Scientist: The target is a protein called Putative small protein, possibly just one domain of it.

Target sequence: MDINRNLSKEPESLFYYQPGDLVILKHAELNSPIMLVQEKVTRQFKQGGKICDMFKGMKCIWFDKNNVLQEAIFSTKDLQLYK

Starting nanobody, numbered sequentially along the chain: EVQLVESGGGLVQAGDSLRLSCTASGRSLSAYNVAWFRQAPGKEREFVSVIIIIVGRTDYADSVRGRFSISADSAKNTVYLQMNSLKPEDTAVYYCAVGDLLSLSFSKDPEDYDHWGQGTQVTVSS

Here is the predicted structure of the unmutated complex.
């Protein structure tokens, strides 16, 4: 089965990762934590009286050097699969 | 609901140094691009410096490169701006800001920053 993935080629195309993916920061020359993708994040806004969603990024979690759980929303263009 | 408080501003003479602090509550600064902007009277906000704490990367506006240094103390949830060799043209209100979207592209556009402190005044006399 082919998995169709939207590649960034026009303003309407999206590229994103799946929950459970392990990722690192692309072009991180010193170090990047290994992070777990949890979900895509959208932001709601009102336009013309209607609630609409706009893609914002991928929420990822990791443990920092002090073993504290961190989370952030990352731009997909800055991520790459770890595996 | 991250909240940012800047401190360390003041009146100094040209050639002096100052260190600004930006302390966050509510969220860890490691989750953000953390930037300093400044705004002089009658001017638009301009980018000064940015740090991406998770990978230790920094950038600076050309006008402050070599004079200003940005750093972080994660234990205090604080970002610093060390400003050396201050000039009268550095006079401005200095703001720290964070954007919800963490990006390695080092945005210098204020519109990419979602949370702002109230600012701290720096005045450099000649």
């Amino acid at each position: 089965m082919d998995i169709n993935r939207n590649l960034s080629k026009e303003p309407e195309s999206l590229f994103y990762y799946q929950p459970g993916d392990l990722v690192i920061l692309k072009h991180a020359e010193l170090n990047s934590p290994i992070m777990l993708v949890q979900e895509k994040v959208t932001r709601q806004f009102k336009q013309g009286g209607k609630i609409c969603d706009m893609f914002k990024g991928m929420k990822c979690i990791w443990f920092d050097k002090n073993n504290v759980l961190q989370e952030a929303i990352f731009s997909t263009k800055d991520l790459q699969l770890y595996k | 609901e991250v909240q940012l408080v800047e401190s360390g501003g003041g009146l100094v003479q040209a050639g002096d140094s100052l260190r600004l602090s930006c302390t966050a509550s509510g969220r860890s600064l490691s989750a953000y691009n953390v930037a300093w902007f400044r705004q002089a009277p009658g001017k638009e906000r301009e980018f000064v410096s940015v740090i991406i704490i998770i990978v230790g990367r920094t950038d600076y506006a050309d006008s402050v490169r070599g004079r200003f240094s940005i750093s972080a103390d994660s234990a205090k949830n604080t970002v610093y701006l060390q400003m050396n060799s201050l000039k009268p043209e550095d006079t401005a209100v200095y703001y720290c800001a964070v954007g919800d979207l963490l990006s390695l592209s080092f945005s210098k556009d204020p519109e990419d920053y979602d949370h702002w402190g109230q600012g701290t005044q720096v005045t450099v006399s000649s």

Every structure and outcome here is computed, with no experiment behind it.

Is predicted binding worse or better with S103T+L104W+S105D?

Colleague: Better, so this mutant becomes the parent. All three changes are in the binder's CDR3. Ser105 hydrogen-bonded to target Lys77, and Asp105 makes that a salt bridge. Leu104 lay against target Leu25 and Asp78; the broader Trp104 reaches target His27 and Ala28, keeping the backbone hydrogen bond to Asp78. Thr103 trades serine's bond to Asp78 for contact with target Ser75. Charge pairing and added surface could both help, but the credit can't be divided.

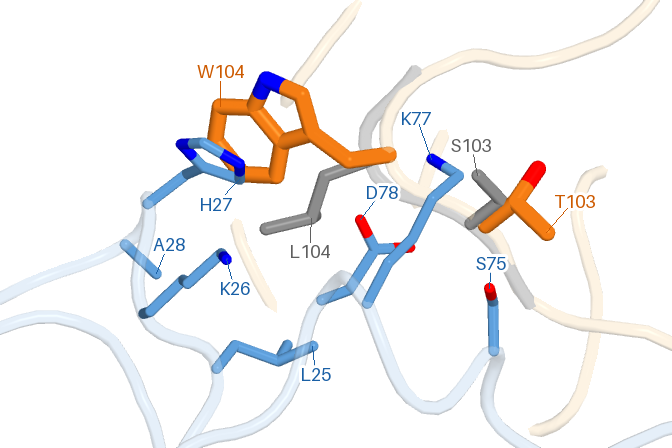
L104W and S103T near target His27, Ser75 and Asp78, with old side chains gray, new ones orange and target residues blue. The close-ups each come from a single predicted structure, whose polar contacts are dashed; the text counts only contacts that most of the models share.

Scientist: Assume D109G is introduced. Is binding predicted to drop?

Colleague: Yes, it's predicted to drop, and the parent stays. Neither aspartate nor glycine at this CDR3 position touches the target consistently, and binder Ile54 even regains a contact with target Pro33, so the contacts don't explain it. Glycine may make the loop too flexible.

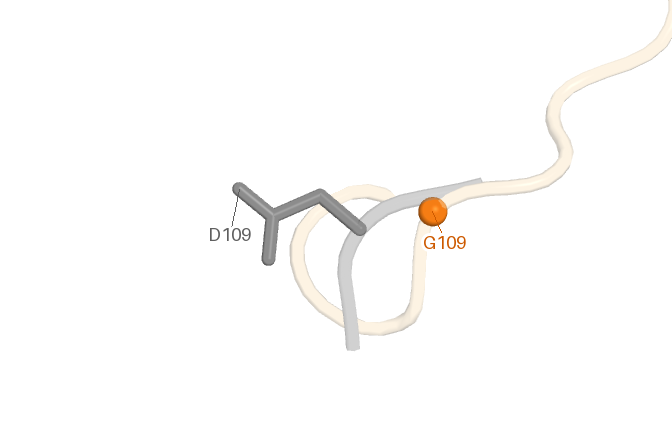
D109G, with no target residue close enough to be drawn.

Scientist: In your view, is A31G+T103N+D114Y a gain or a loss?

Colleague: Seemingly a large loss, with no reliable complex predicted. In the parent, Ala31 of CDR1 rests on target Ala72, Thr103 touches target Ser75, and Asp114 of CDR3 has no lasting contact. The mutant removes a methyl group, introduces an amide and swaps a charge for a ring. Any of these could be responsible.

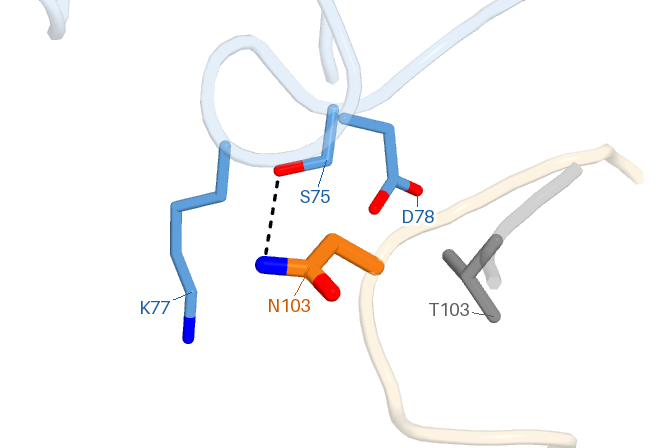
T103N beside target Ser75, Lys77 and Asp78.

Scientist: What's the verdict on I54V+L102I?

Colleague: Strongly favourable: predicted binding improves greatly, and this is the new parent. In CDR2, Ile54 met target Leu25, Trp62 and Phe74; the smaller Val54 keeps that hydrophobic patch and adds Pro33. In CDR3, Ile102 retains leucine's backbone hydrogen bonds to target Ile73 and Ser75 and its contact with Phe74, while adding Ala72. Isoleucine favours an extended backbone, which may suit pairing with the target's strand, though neither change is tested alone. The gain comes despite some lost contacts, including binder Arg27's salt bridge to target Glu71.

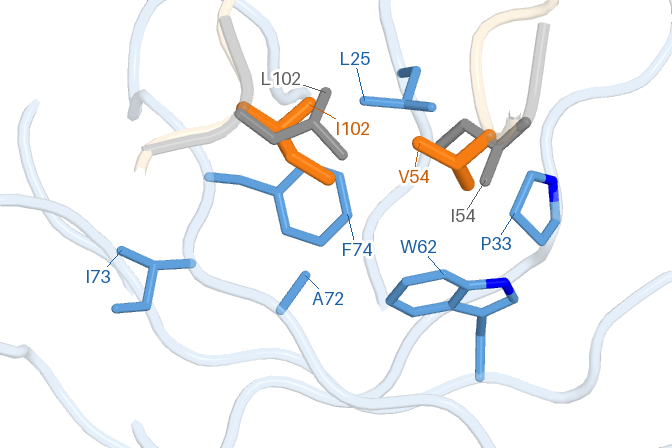
L102I and I54V among target Leu25, Pro33, Trp62, Ala72, Ile73 and Phe74.

Scientist: Does W104Q still hold onto the target as well as the parent?

Colleague: No, it's expected to hold on less well. Gln104 keeps the backbone bond to target Asp78, leans against that residue and hydrogen-bonds to the backbone of target Lys26. But tryptophan's contact with target His27 goes, and binder Val54 loses target Leu25 and Phe74. A new polar bond apparently can't replace the ring.

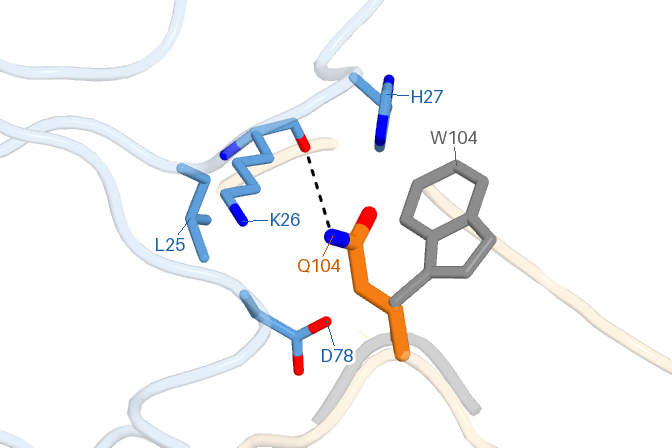
W104Q near target Leu25, Lys26, His27 and Asp78.

Scientist: Is binding worse or better with W104D?

Colleague: Much worse, by prediction. The backbone bond to target Asp78 survives, but the His27 contact is lost, and binder Val54 again leaves Leu25 and Phe74. Asp104 also puts a negative charge right against Asp78. That repulsion probably explains why it fares worse than glutamine.

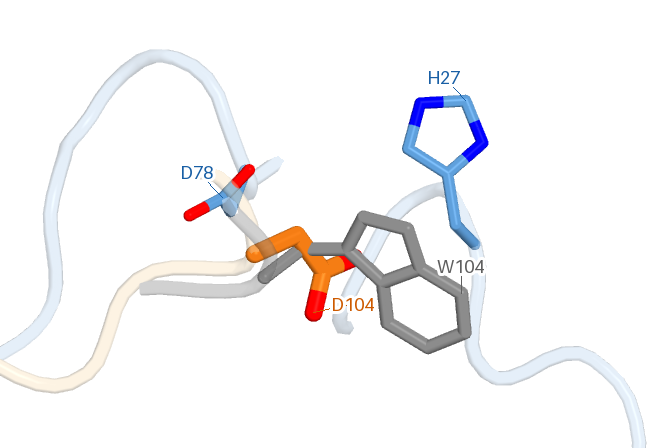
W104D beside target His27 and Asp78.

Scientist: Suppose we introduce R27N+T103S. Is binding predicted to drop?

Colleague: No, it's predicted to stay about level, so the parent is kept. Arg27, in the binder's CDR1, hydrogen-bonds to the backbone of target Glu71, while Asn27 makes no lasting contact. Thr103 hydrogen-bonds to target Asp78 in this parent, while Ser103 only grazes Ser75 and Asp78. Binder Ala31 and Ile102 also leave target Ala72. These contacts seem to matter little.

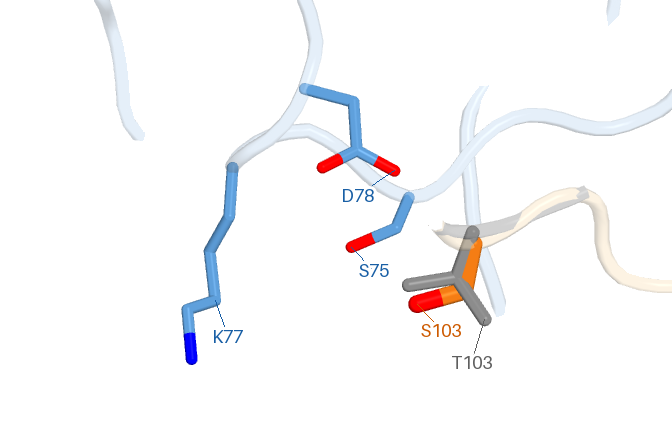
T103S near target Ser75, Lys77 and Asp78.

Scientist: Would you call R27K a gain or a loss?

Colleague: Seemingly neither; the prediction is a wash. Lysine keeps the positive charge but only brushes target Glu71, without arginine's hydrogen bond, and binder Ile102 loses target Ala72. That again suggests the bond is dispensable. Arg27 stays.

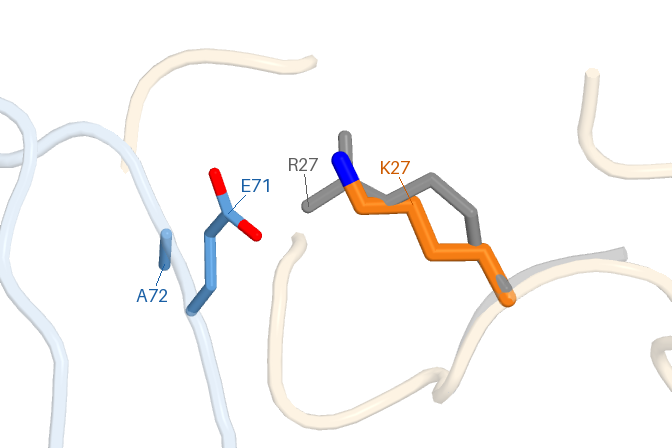
R27K beside target Glu71 and Ala72.

Scientist: What's the verdict on R27G+I102K?

Colleague: Very unfavourable, with far weaker predicted binding and no trustworthy docked structure. Glycine removes Arg27's bond to target Glu71 and may loosen CDR1. Lysine puts a charge where Ile102 meets the hydrophobic target residues Ala72 and Phe74. Since position 27 tolerates other replacements, I suspect the lysine, but this pair doesn't isolate it.

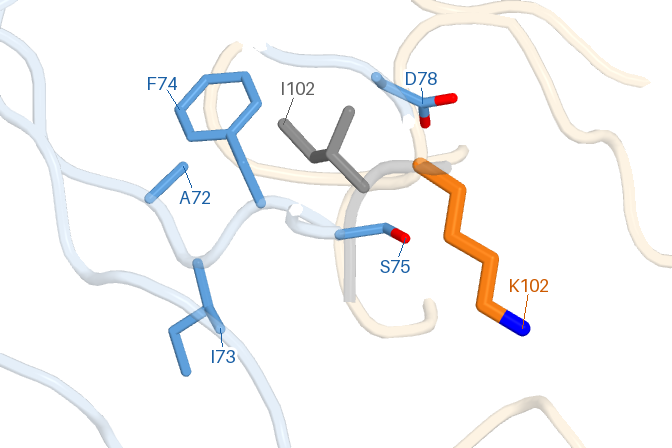
I102K laid onto the parent's pose, near target Ala72, Ile73, Phe74, Ser75 and Asp78.

Scientist: Does W104L hold on as well as the parent?

Colleague: No, its modelled grip is weaker. Restoring the original leucine keeps the backbone bond to target Asp78 and adds contact with that residue, but gives up His27. CDR2 makes new contacts: Val55 with target Asn31 and Ser32, and Arg57 with the backbone of target His27. Yet Val54 loses Leu25 and Phe74, as it does with glutamine and aspartate. Hydrophobicity alone seems insufficient; tryptophan's broad ring may help seat both loops.

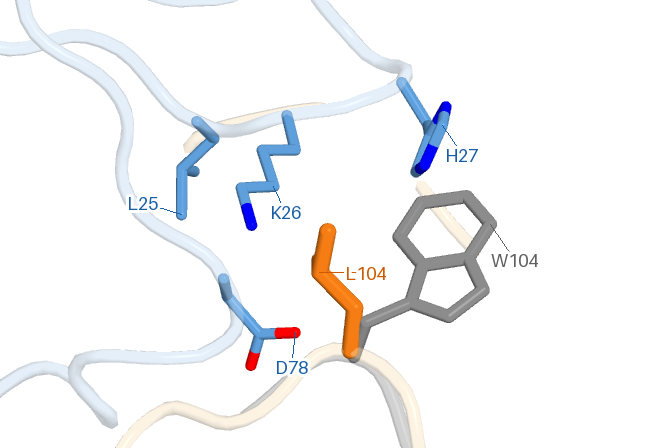
W104L near target Leu25, Lys26, His27 and Asp78.

Scientist: Is binding worse or better with W104K+D114W?

Colleague: Far worse in the prediction, which finds no dependable binding arrangement. Lysine might seem a partner for target Asp78, but it removes the ring that meets His27, and target Lys77 is nearby. Meanwhile, binder Asp114 forms a salt bridge with target Arg43 in this parent, which tryptophan cannot do. Either loss could contribute.

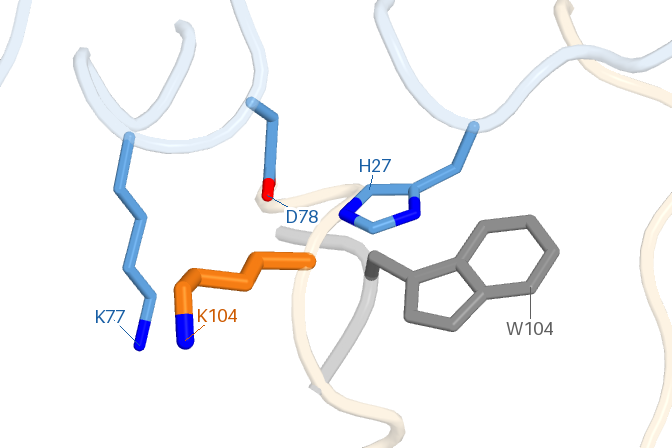
W104K laid onto the parent's pose, beside target His27, Lys77 and Asp78.

Scientist: Assume V54T+L101F is introduced. Is binding predicted to drop?

Colleague: Yes, sharply, and the complex can't be modelled with confidence. Threonine has valine's shape but brings a hydroxyl into the hydrophobic patch of target Leu25, Pro33, Trp62 and Phe74. Leu101, in CDR3, nestles against target Lys56, Ile73, Phe74 and Ser75, where a rigid ring may fit poorly. The two effects can't be separated.

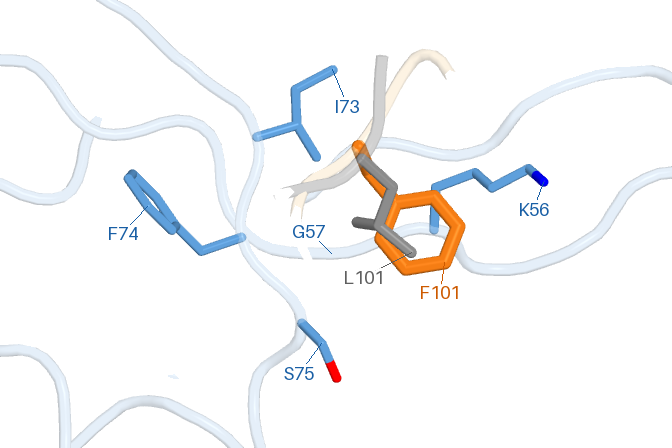
L101F among target Lys56, Gly57, Ile73, Phe74 and Ser75.

Scientist: Do you see V55M as a gain or a loss?

Colleague: A predicted gain, and it becomes the parent. Val55, in CDR2, touched target Leu25; methionine keeps that and extends to target Asp78. Its long, flexible side chain plausibly fills space that valine left open. Binder Ala31 and Ile102 lose target Ala72, apparently at little cost.

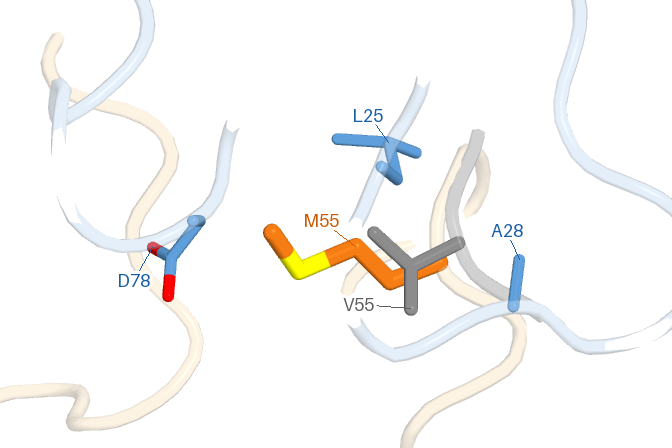
V55M near target Leu25, Ala28 and Asp78.

Scientist: What's the verdict on L101W+W104F?

Colleague: Strongly unfavourable: predicted binding is much weaker, and no credible complex emerges. Tryptophan adds considerable bulk where Leu101 fits between target Lys56 and the Ile73 to Ser75 stretch. Phenylalanine shrinks the ring facing target His27. Crowding at one site and lost coverage at the other are both plausible, so this doesn't show whether Phe104 alone would be tolerated.

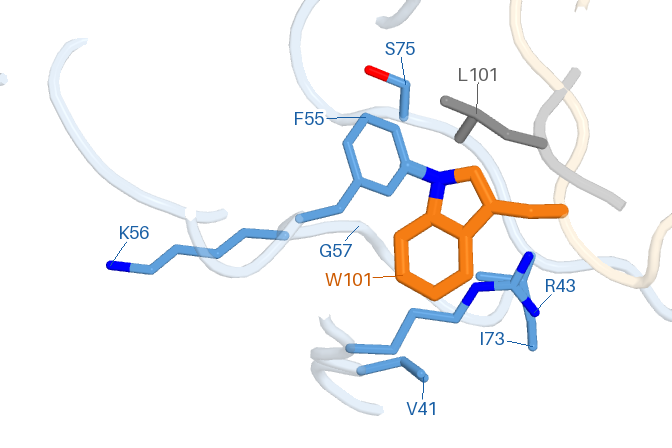
L101W near target Val41, Arg43, Phe55, Lys56, Gly57, Ile73 and Ser75.

Scientist: Does R27H still hold onto the target as well?

Colleague: Yes, about as well in the model, so the parent stands. The binder's new histidine only skims target Glu71, dropping arginine's hydrogen bond, while binder Ala31 regains target Ala72. As with asparagine and lysine, losing that bond makes little difference.

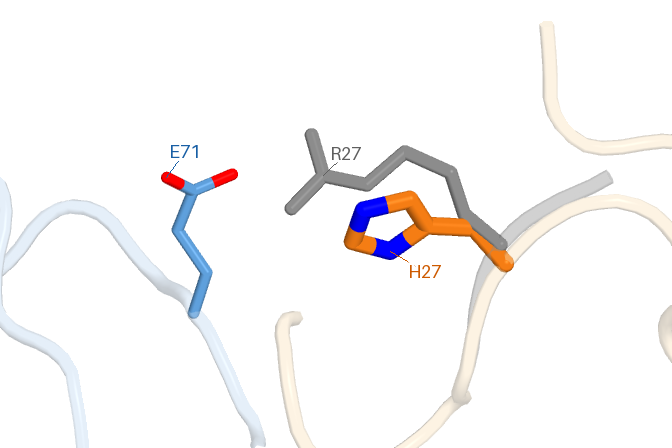
R27H beside target Glu71.

Scientist: Is binding worse or better with I102F?

Colleague: It's predicted to be much worse. The backbone bonds to target Ile73 and Ser75 persist, as does contact with Phe74, but the side chain now meets Leu25 instead of Ile73. Binder Val54 loses that same Leu25, Asp105 loses its salt bridge to target Lys77, and Arg27 loses Glu71. The ring seems to intrude on its neighbour's space and unsettle the wider interface.

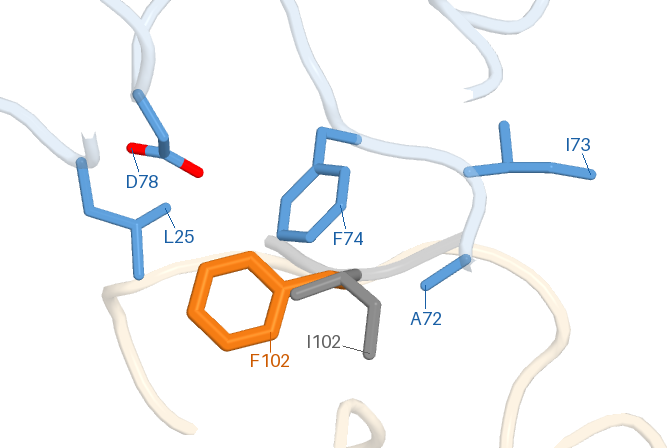
I102F among target Leu25, Ala72, Ile73, Phe74 and Asp78.

Scientist: If L101Y is introduced, is binding predicted to drop?

Colleague: Yes, it's predicted to drop. Tyrosine keeps leucine's contacts with target Lys56, Ile73 and Ser75 but loses Phe74, and binder Ile102 regaining target Ala72 doesn't compensate. Together with the phenylalanine and tryptophan mutants, which carried other changes, this suggests the site prefers leucine's shape to a ring.

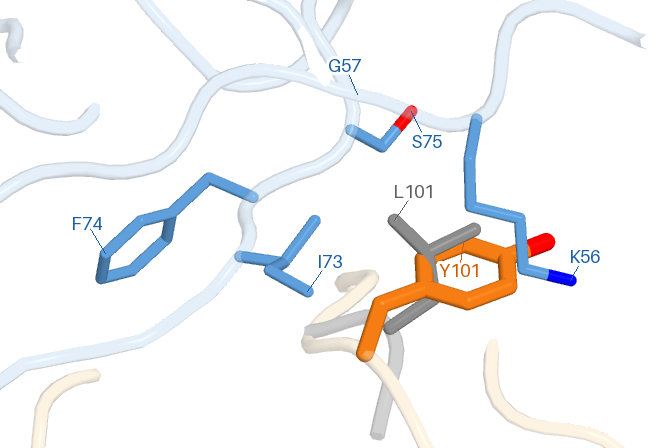
L101Y among target Lys56, Gly57, Ile73, Phe74 and Ser75.

Scientist: Which design comes out best overall?

Colleague: The one carrying I54V+V55M+L102I+S103T+L104W+S105D. It is predicted to bind far better than the starting nanobody, with a confidently modelled interface.

Final sequence: EVQLVESGGGLVQAGDSLRLSCTASGRSLSAYNVAWFRQAPGKEREFVSVIIIVMGRTDYADSVRGRFSISADSAKNTVYLQMNSLKPEDTAVYYCAVGDLITWDFSKDPEDYDHWGQGTQVTVSS

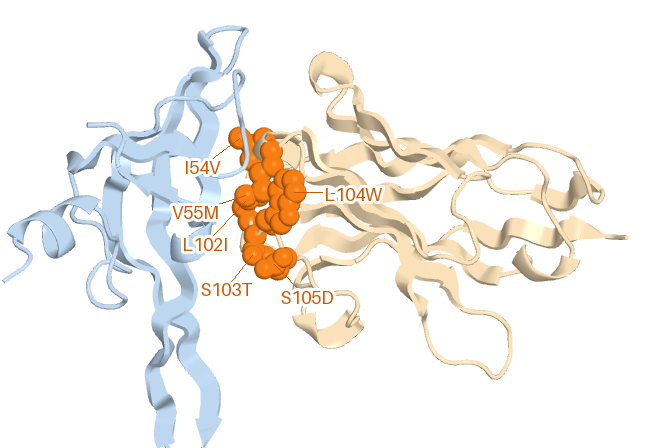
The whole final complex, with the target pale blue, the binder pale orange and side chains that differ from the start as orange spheres.

Scientist: What does this target want from a binder?

Colleague: The predictions favour a CDR3 that pairs its backbone with target Ile73 and Ser75, with aliphatic side chains around target Phe74: leucine at binder position 101 and isoleucine at 102. They favour tryptophan at 104, against target His27. In CDR2, the best design sets a compact valine at 54 on the patch of target Leu25, Pro33, Trp62 and Phe74, and a longer methionine at 55 across Leu25 and Asp78.

Polar contacts surround that core. Binder Asp105 and Asp100 pair with target Lys77 and Lys56, while binder Thr103 and Ser28 hydrogen-bond to target Asp78 and Gln70, though none is tested alone. Binder position 27 tolerates several polar side chains.

The predictions argue against rings at 101 or 102, smaller replacements for Trp104, especially an acid beside target Asp78, and glycine at 109, even though it lies away from the target. Polar or charged side chains at 54 and 102 also look risky, but that evidence comes only from combined changes.